Target, a tetratricopeptide repeat protein from Streptomyces (possibly one domain of it): MRRVSGLDPQKVRQDAAERPADVAAQSAAADLDLVGGHVDDAFGRLVDTVRVTAGDDRNKARLHLLDLFEVVGAEDPRVTAARTALARVLF
Starting binder, a nanobody of 115 residues: QVQLVESGGALVQPGGSLRLSCAASGFTVSDDVMRWYRQAPGKEREWVAGMLQGGSLISYEDSVKGRFTISRDDARNTVYLQMNSLKPEDTAVYYCNVLRRGEYWGQGTQVTVSS

Here is the predicted structure of the unmutated complex.
């Protein structure tokens, strides 16, 4: 999992909007969503990234999402919902 | 057990400055996502500023950007909110928040900006 050091929030959002299948860009935007308290947005972003990627990129997106589940807490209903959404995309 | 204790809230005049402190115990502030929220009378609690674990990403709500600065002192396990150019609309109870295997809140500290 890669996190870009020295992030500019405006550039992070712009990069993610321009490149929906770029896992690093989407991961940075999900981190920004999490910092801002927008947990469902962070999860939805990475589920969508998993949906539109394949192979190694898909696995990187999935692993970053799992890291965010850990941060938010396994018992959180938003984590439970996102695990279901992730499973639907993977299978 | 996770605890967050805010302090530094006060009555200040418009244009003034104030530094809020959030003393944390039960975890290390650099390891987790730290955020400041505020709640004005009759309004919903709103996000103000946040810091990703390790401090690599810091973000602010648009109305405070350029005026407020989030920071931390790892030696004192404390997160700060420096508030400059304060306006009456900044009047609120300010809450510290940590996202660490769940969400934890402090009790809040009152900031009042009035002539």
């Amino acid at each position: 999992m890669r996190r870009v050091s020295g992030l500019d929030p405006q550039k992070v959002r712009q990069d993610a909007a321009e490149r929906p299948a770029d896992v690093a860009a989407q991961s940075a935007a999900a981190d920004l969503d999490l910092v801002g308290g927008h947990v469902d947005d962070a999860f939805g972003r990475l589920v969508d990234t998993v949906r539109v990627t394949a192979g190694d990129d898909r696995n990187k997106a999935r692993l970053h999402l799992l890291d965010l589940f850990e941060v938010v807490g396994a018992e959180d209903p938003r984590v439970t919902a996102a695990r279901t959404a992730l499973a639907r995309v993977l299978f | 057990q996770v605890q967050l204790v805010e302090s530094g809230g006060a009555l200040v005049q418009p244009g003034g400055s104030l530094r809020l402190s959030c003393a944390a115990s039960g975890f290390t502030v650099s390891d987790d996502v730290m955020r400041w929220y505020r709640q004005a009378p009759g309004k919903e609690r709103e996000w103000v500023a946040g810091m990703l674990q390790g401090g690599s990403l810091i973000s602010y709500e648009d109305s405070v950007k350029g005026r407020f600065t989030i920071s931390r002192d790892d030696a004192r396990n404390t997160v700060y909110l420096q508030m400059n150019s304060l306006k009456p609309e900044d009047t609120a109870v300010y809450y510290c928040n940590v996202l660490r295997r769940g969400e934890y809140w402090g009790q809040g500290t009152q900031v009042t900006v009035s002539s």

Tetratricopeptide repeats are helical motifs that often serve as docking surfaces for other proteins. The site here combines helical residues, among them Pro9, Arg13, Asp31, Leu32, Leu34, Val35, Glu70, Val71 and Val72, with loop residues such as Leu7 and Gly37. Much of it is nonpolar, with a few charges at its edges. Binder residues are numbered sequentially along the chain shown, not by an antibody scheme.

In the starting model, the binder's Val33 and Arg35 (CDR1), Trp47 (framework) and Leu52 (CDR2) gather around the target's Val35. The Arg35 side chain also hydrogen-bonds to the backbone of Leu34, and that of Trp47 to the backbone of Val35. Leu57 (CDR2) lies against Leu7, Asp31 and Leu32. In CDR3, Leu99 contacts Leu34, Val71 and Val72, Arg101 forms a salt bridge with Glu70, and the backbones of Arg101 and Gly102 pair with those of Val71 and Val72.

Every structure and every outcome below is computed by a prediction model; none has been confirmed by experiment. Each variant is compared with the incumbent, the best design so far.

### Variant 1: Ser59 to Asp

The binder bearing Ser59 to Asp is predicted to engage the target more tightly than the incumbent does. Ser59, in CDR2, only grazes Pro9, Leu32 and Val35. Asp59 rests against Pro9 and Leu32 and forms a salt bridge with the target's Arg13. The likely reason is charge: an acidic side chain suits a basic neighbor. The replacement is carried forward.

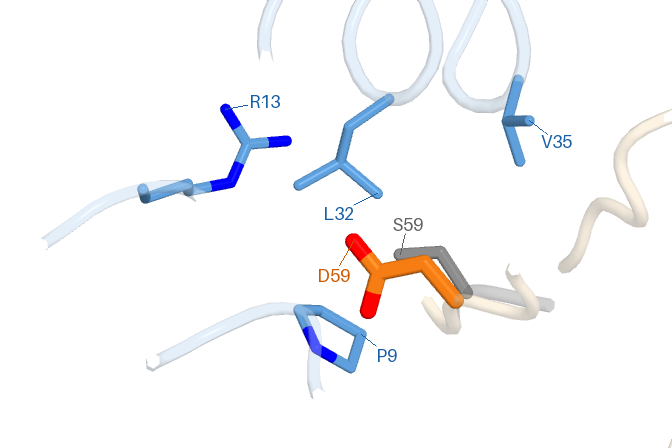
Ser59 to Asp in close-up, with the old side chain in gray, the new one in orange and target residues Pro9, Arg13, Leu32 and Val35 in blue. Throughout, dashed lines are the polar contacts of just the one model drawn; the description keeps to bonds found in a majority of the models.

### Variant 2: Val33 to Ile with Ser56 to Ala

Val33 to Ile plus Ser56 to Ala, against the target: predicted to be highly favorable. In CDR1, Val33 touches Val35, whereas Ile33 reaches both Leu34 and Val35. In CDR2, residue 56 hydrogen-bonds through its backbone to the backbone of Leu7, and does so as Ser or Ala. The larger nonpolar side chain at 33 plausibly helps, but the pair is tested together and the gain cannot yet be divided. Both replacements join the incumbent.

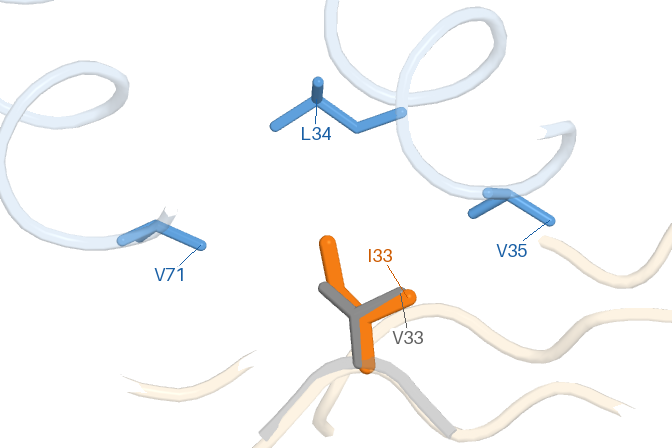
Val33 to Ile in close-up, with target residues Leu34, Val35 and Val71.

### Variant 3: Leu57 to Ala

Predicted affinity for the target following Leu57 to Ala, with the incumbent as reference, decreases. Leu57, in CDR2, lies against Leu7 and Leu32; Ala57 scarcely reaches either, and nearby Asp59 loses its contact with Leu32. Ala is probably too small to cover this nonpolar patch. The incumbent keeps Leu57.

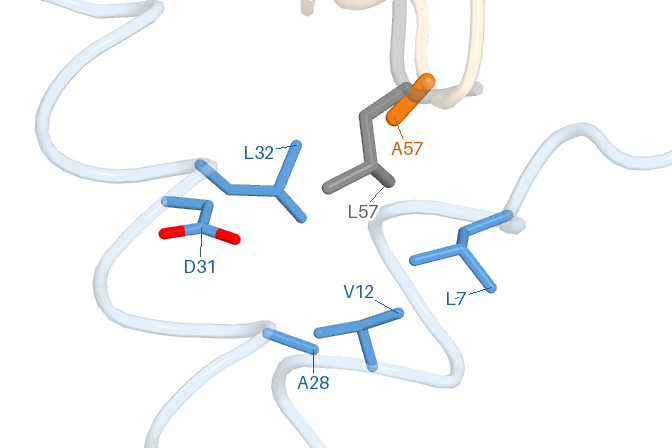
Leu57 to Ala in close-up, with target residues Leu7, Val12, Ala28, Asp31 and Leu32.

### Variant 4: Gly50 to Trp

With Gly50 to Trp in place, the binder is predicted to bind the target far less readily. Gly50, in CDR2, makes only slight contact with Val35. The model cannot place Trp50 reliably, so its contacts are unknown. An inference from size is that the space held by Gly does not accommodate so large a side chain. Gly50 stays.

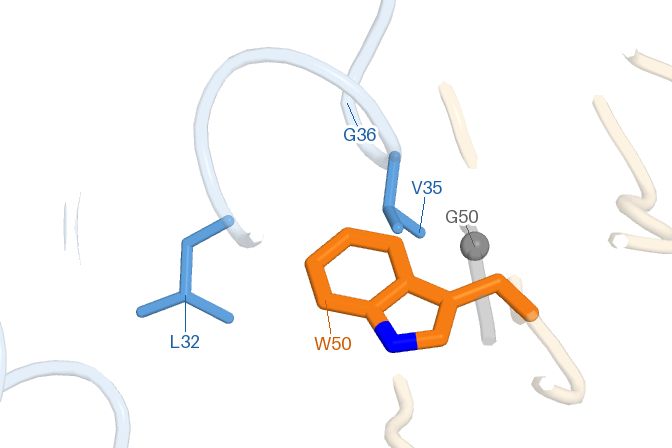
Gly50 to Trp in close-up, with target residues Leu32, Val35 and Gly36.

### Variant 5: Arg101 to His

Arg101 to His, in CDR3 of the binder, leaves predicted binding to the target about as it is. Arg101 forms a salt bridge with Glu70. His101 gives that up, but it rests against Glu70 and its side chain hydrogen-bonds to the Glu70 backbone. The residue's own backbone stays paired with Val71 throughout. The salt bridge therefore seems dispensable in the model. With no gain, the incumbent retains Arg101.

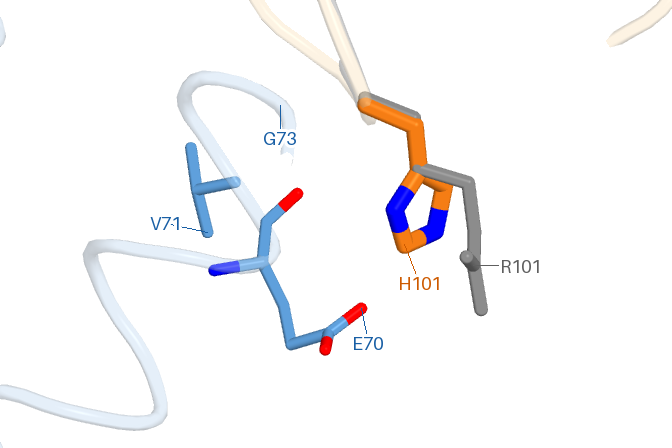
Arg101 to His in close-up, with target residues Glu70, Val71 and Gly73.

### Variant 6: Asp59 to Phe

Asp59 to Phe, compared with the incumbent, is predicted to reduce affinity for the target greatly. Asp59 contacts Pro9 and Leu32 and pairs with Arg13. Phe59 has no charge to offer Arg13, and the model finds no dependable position for it. Its bulk is probably part of the problem, since the small, uncharged Ser59 of the starting design was less costly. Asp59 remains.

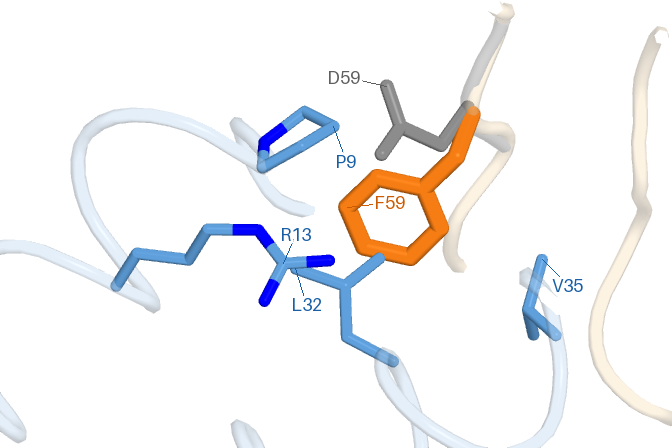
Asp59 to Phe in close-up, laid onto the earlier design's pose, with target residues Pro9, Arg13, Leu32 and Val35.

### Variant 7: Leu57 to Ile with Leu99 to Arg

The binder bearing Leu57 to Ile and Leu99 to Arg is predicted to engage the target far less tightly than the incumbent does. Leu57 covers Leu7 and Leu32; Leu99, in CDR3, sits against Leu34, Val71 and Val72. Neither new side chain is placed with confidence. A charged Arg among three nonpolar residues looks the likelier fault, but the variant does not separate the two replacements. Both are dropped.

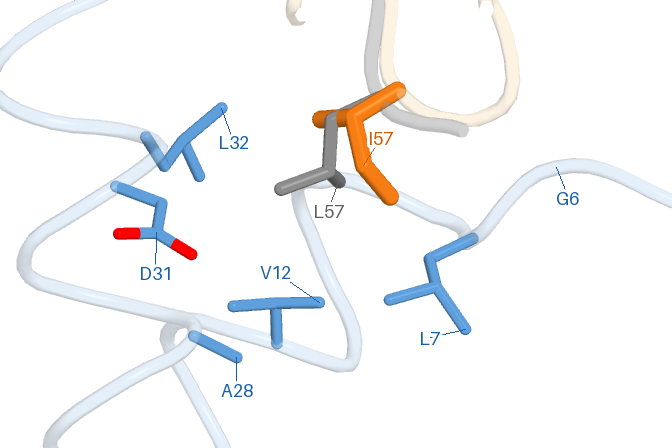
Leu57 to Ile in close-up, laid onto the earlier design's pose, with target residues Gly6, Leu7, Val12, Ala28, Asp31 and Leu32.

### Variant 8: Leu52 to Ile

Leu52 to Ile, against the target: predicted to be unfavorable. Leu52, in CDR2, touches Asp31 and Val35, and Ile52 touches the same two residues. The contacts do not explain the loss. Since the two side chains are equally nonpolar and differ only in branching, shape may matter here. The incumbent keeps Leu52.

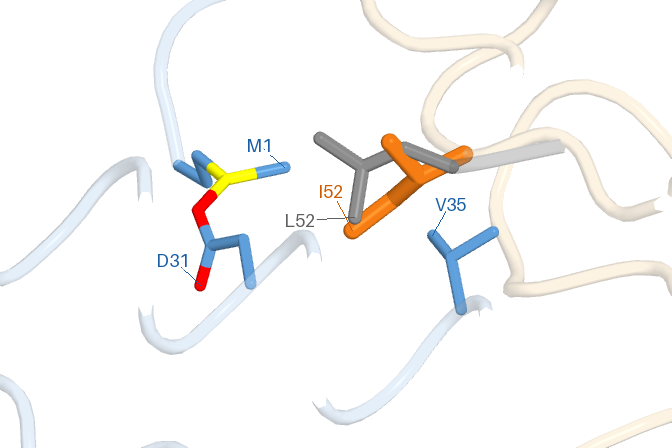
Leu52 to Ile in close-up, with target residues Met1, Asp31 and Val35.

### Variant 9: Met51 to Ser with Asp59 to Trp

Predicted affinity for the target following Met51 to Ser and Asp59 to Trp, with the incumbent as reference, decreases sharply. Met51, in CDR2, makes only marginal contact with Val35, while Asp59 holds its salt bridge with Arg13. Neither replacement settles into a reliable position. Trp59, large and uncharged, resembles the Phe59 already tried, so it is the natural suspect, though the share due to Ser51 is unknown. Neither is kept.

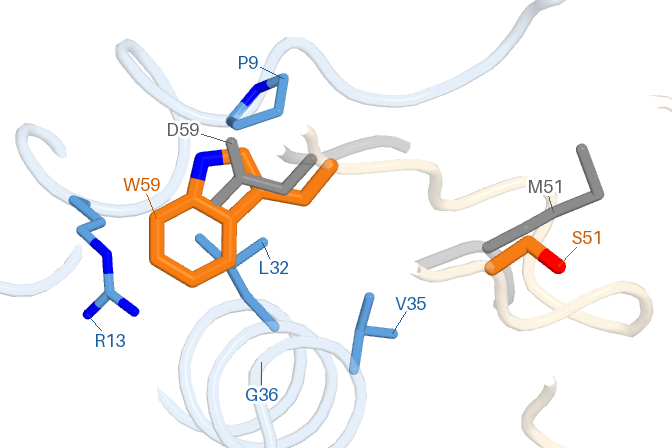
Met51 to Ser and Asp59 to Trp in close-up, with target residues Pro9, Arg13, Leu32, Val35 and Gly36.

### Variant 10: Leu57 to Phe with Arg101 to Phe

Carrying Leu57 to Phe and Arg101 to Phe, the binder is now predicted to bind the target far less readily. Phe57 still meets Leu7 and Leu32 and adds Val12 and Ala28. Phe101 loses the salt bridge but stays against Glu70, with its backbone still paired to Val71. These contacts do not account for so large a loss. His101 gave up the same salt bridge without penalty, so the missing charge alone is a poor explanation. The incumbent stands.

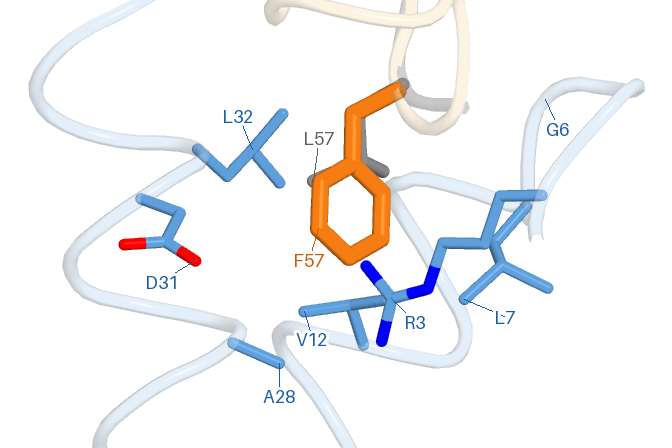
Leu57 to Phe in close-up, with target residues Arg3, Gly6, Leu7, Val12, Ala28, Asp31 and Leu32.

### Variant 11: Asp32 to Ser

Asp32 to Ser, in CDR1 of the binder, strengthens predicted binding to the target. Neither Asp32 nor Ser32 makes any steady contact with the target, so the interface offers no explanation. Any effect must be indirect, and the model does not show how it arises. The replacement is carried forward.

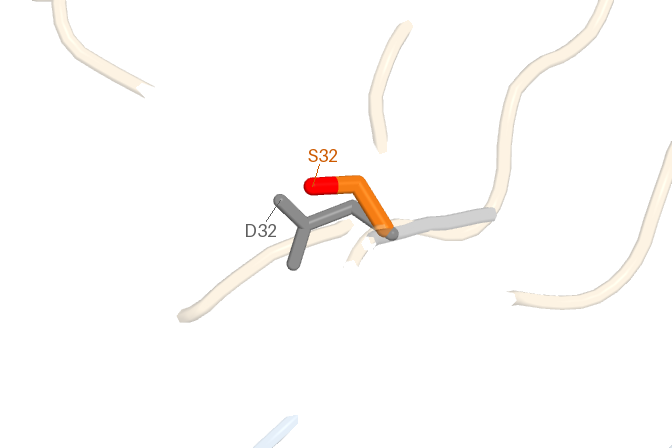
Asp32 to Ser in close-up, with no target residue close enough to be drawn.

### Variant 12: Asp59 to Tyr with Leu99 to Trp

Asp59 to Tyr with Leu99 to Trp, compared with the incumbent, is predicted to reduce affinity for the target greatly. The variant gives up the Asp59 salt bridge with Arg13 and puts a bulkier aromatic where Leu99 meets Leu34, Val71 and Val72. Neither new side chain is confidently placed. Tyr59 has a polar hydroxyl but no negative charge for Arg13. How much of the loss belongs to Trp99 cannot be told. Both original residues stay.

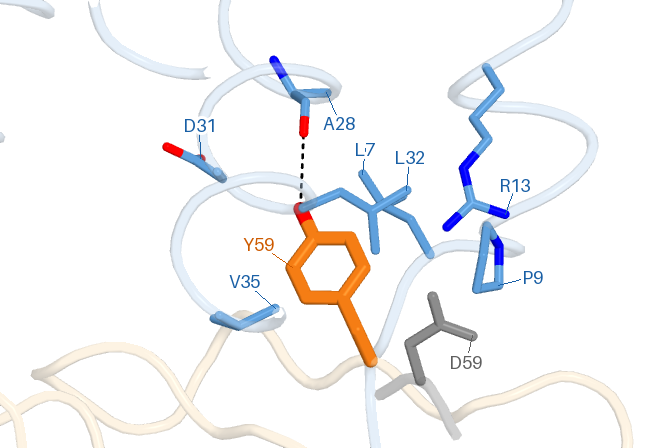
Asp59 to Tyr in close-up, with target residues Leu7, Pro9, Arg13, Ala28, Asp31, Leu32 and Val35.

### Variant 13: Leu57 to Arg

The binder bearing Leu57 to Arg is predicted to engage the target far less tightly than the incumbent does. Leu57 now lies against Leu7, Asp31 and Leu32. Arg57 keeps Leu32, exchanges the other two for Gly6 and Ala28, and costs Asp59 its contact with Leu32. A charged side chain is probably a poor match for this largely nonpolar patch. Leu57 stays.

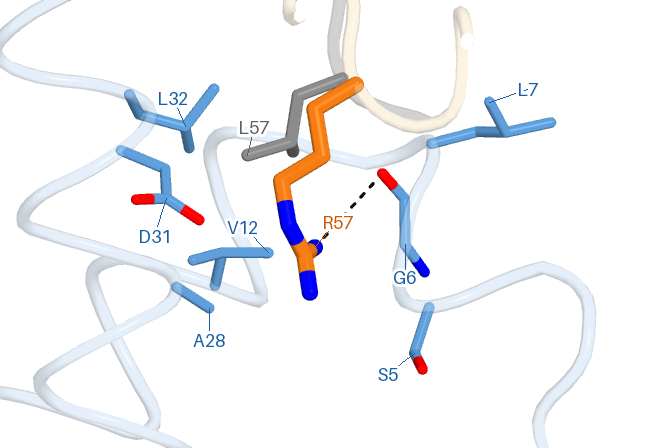
Leu57 to Arg in close-up, with target residues Ser5, Gly6, Leu7, Val12, Ala28, Asp31 and Leu32.

### Variant 14: Ile33 to Val

Ile33 to Val, against the target: predicted to be unfavorable. This restores the starting residue at 33 and leaves the rest of the incumbent alone. Ile33 touches Leu34 and Val35; Val33 keeps only Val35. The smaller side chain probably covers less nonpolar surface. Here the effect of position 33 is isolated, which supports a real share for Ile33 in the earlier paired gain. Ile33 remains.

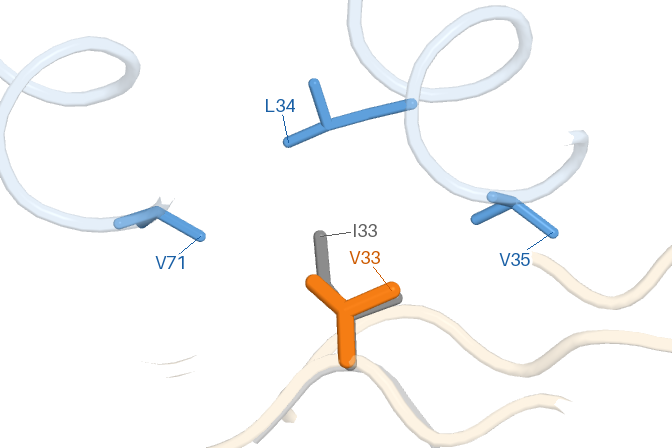
Ile33 to Val in close-up, with target residues Leu34, Val35 and Val71.

### Variant 15: Leu57 to Met

Predicted affinity for the target following Leu57 to Met, with the incumbent as reference, is maintained. Met57 keeps the contacts with Leu7, Asp31 and Leu32 and adds Val12 and Ala28. Met is also nonpolar and of similar size, which probably explains why it is tolerated; the added contacts bring no predicted benefit. The incumbent keeps Leu57.

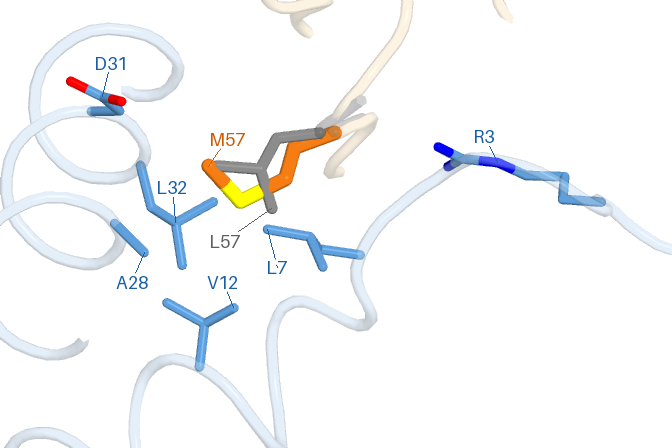
Leu57 to Met in close-up, with target residues Arg3, Leu7, Val12, Ala28, Asp31 and Leu32.

### Variant 16: Arg35 to Gln with Ile58 to Pro

With Arg35 to Gln and Ile58 to Pro, the binder is predicted to bind the target far less readily. The Arg35 side chain hydrogen-bonds to the Leu34 backbone and lies against Val35; that of Gln35 bonds to the Gly37 backbone instead and leaves Val35. In CDR2, residue 58 merely brushes Pro9 either way. Elsewhere, Leu99 loses Val71 and Val72, and Leu57 loses Asp31. New CDR3 contacts, including a salt bridge from Glu103 to Arg78, do not compensate. The two replacements cannot be judged separately, and neither is kept.

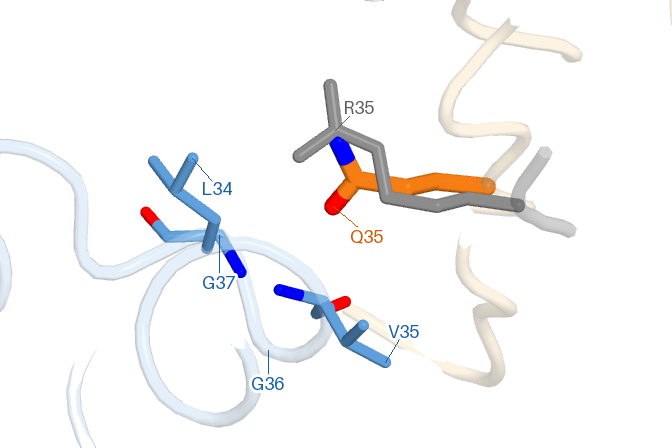
Arg35 to Gln in close-up, with target residues Leu34, Val35, Gly36 and Gly37.

### Variant 17: Arg101 to Gly

Arg101 to Gly, in CDR3 of the binder, leaves predicted binding to the target about as it is. Gly101 has no side chain to reach Glu70, so the salt bridge goes, but the backbone pairing with Val71 persists. As with His101, the charge pair appears to add little. The incumbent retains Arg101.

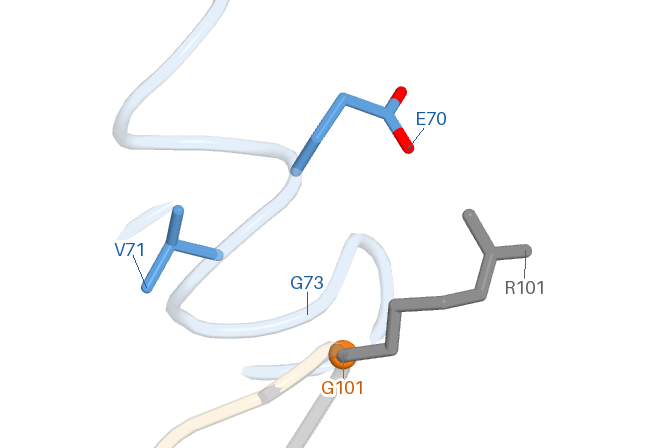
Arg101 to Gly in close-up, with target residues Glu70, Val71 and Gly73.

### Variant 18: Ala56 to Ile with Asp59 to Phe

Ala56 to Ile with Asp59 to Phe, compared with the incumbent, is predicted to reduce affinity for the target greatly. Ala56 pairs through its backbone with Leu7, and Asp59 bridges to Arg13; neither replacement is reliably placed. Phe59 alone was already predicted to cause a large loss, so the variant says little about Ile56. Both are dropped.

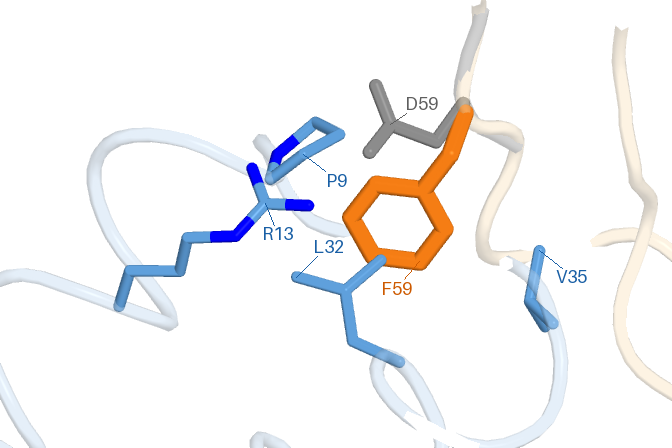
Asp59 to Phe in close-up, laid onto the earlier design's pose, with target residues Pro9, Arg13, Leu32 and Val35.

### The final design

The best design carries four replacements: Asp32 to Ser, Val33 to Ile, Ser56 to Ala and Ser59 to Asp. It is predicted to bind far better than the starting design.

Final binder: QVQLVESGGALVQPGGSLRLSCAASGFTVSDSIMRWYRQAPGKEREWVAGMLQGGALIDYEDSVKGRFTISRDDARNTVYLQMNSLKPEDTAVYYCNVLRRGEYWGQGTQVTVSS

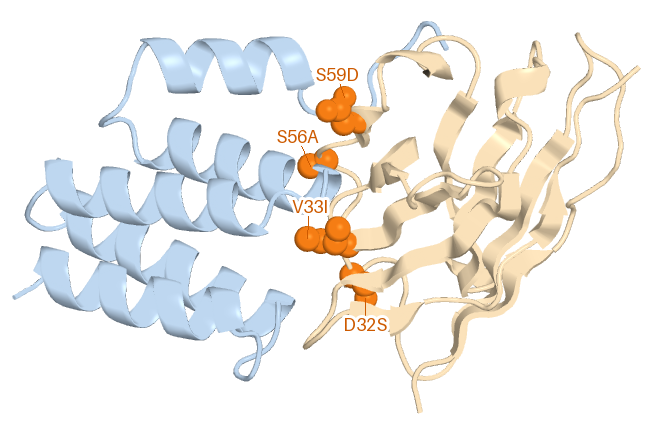
The whole final complex, with the target in pale blue, the binder in pale orange and the side chains that differ from the start as orange spheres.

### What this target wants from a binder

The predictions favor a nonpolar core with one well-placed acidic residue beside it. At 33, Ile is preferred to Val, in keeping with its reach to both Leu34 and Val35. At 57, facing Leu7 and Leu32, a flexible nonpolar side chain such as Leu or Met serves; Ala is too small, Arg is strongly disfavored, and Ile and Phe appear only in paired variants that fare badly. At 52, Leu is preferred to Ile, for reasons the contacts do not show.

At 59, Asp suits Arg13. Ser is weaker, and Phe is strongly disfavored; Trp and Tyr also fail, though each is tested with a second replacement. Gly50 should not give way to Trp. Leu99 and Arg35 are best left alone, with the caution that their replacements were never tested singly.

At 101, the backbone pairing with Val71 persists in every variant tried, while the side chain has latitude: Arg, His and Gly are predicted to be equivalent, and Phe is untested alone. Ala56 is acceptable, but its own contribution is unresolved. Ser32 is a reminder that a residue away from the interface can still shift the prediction.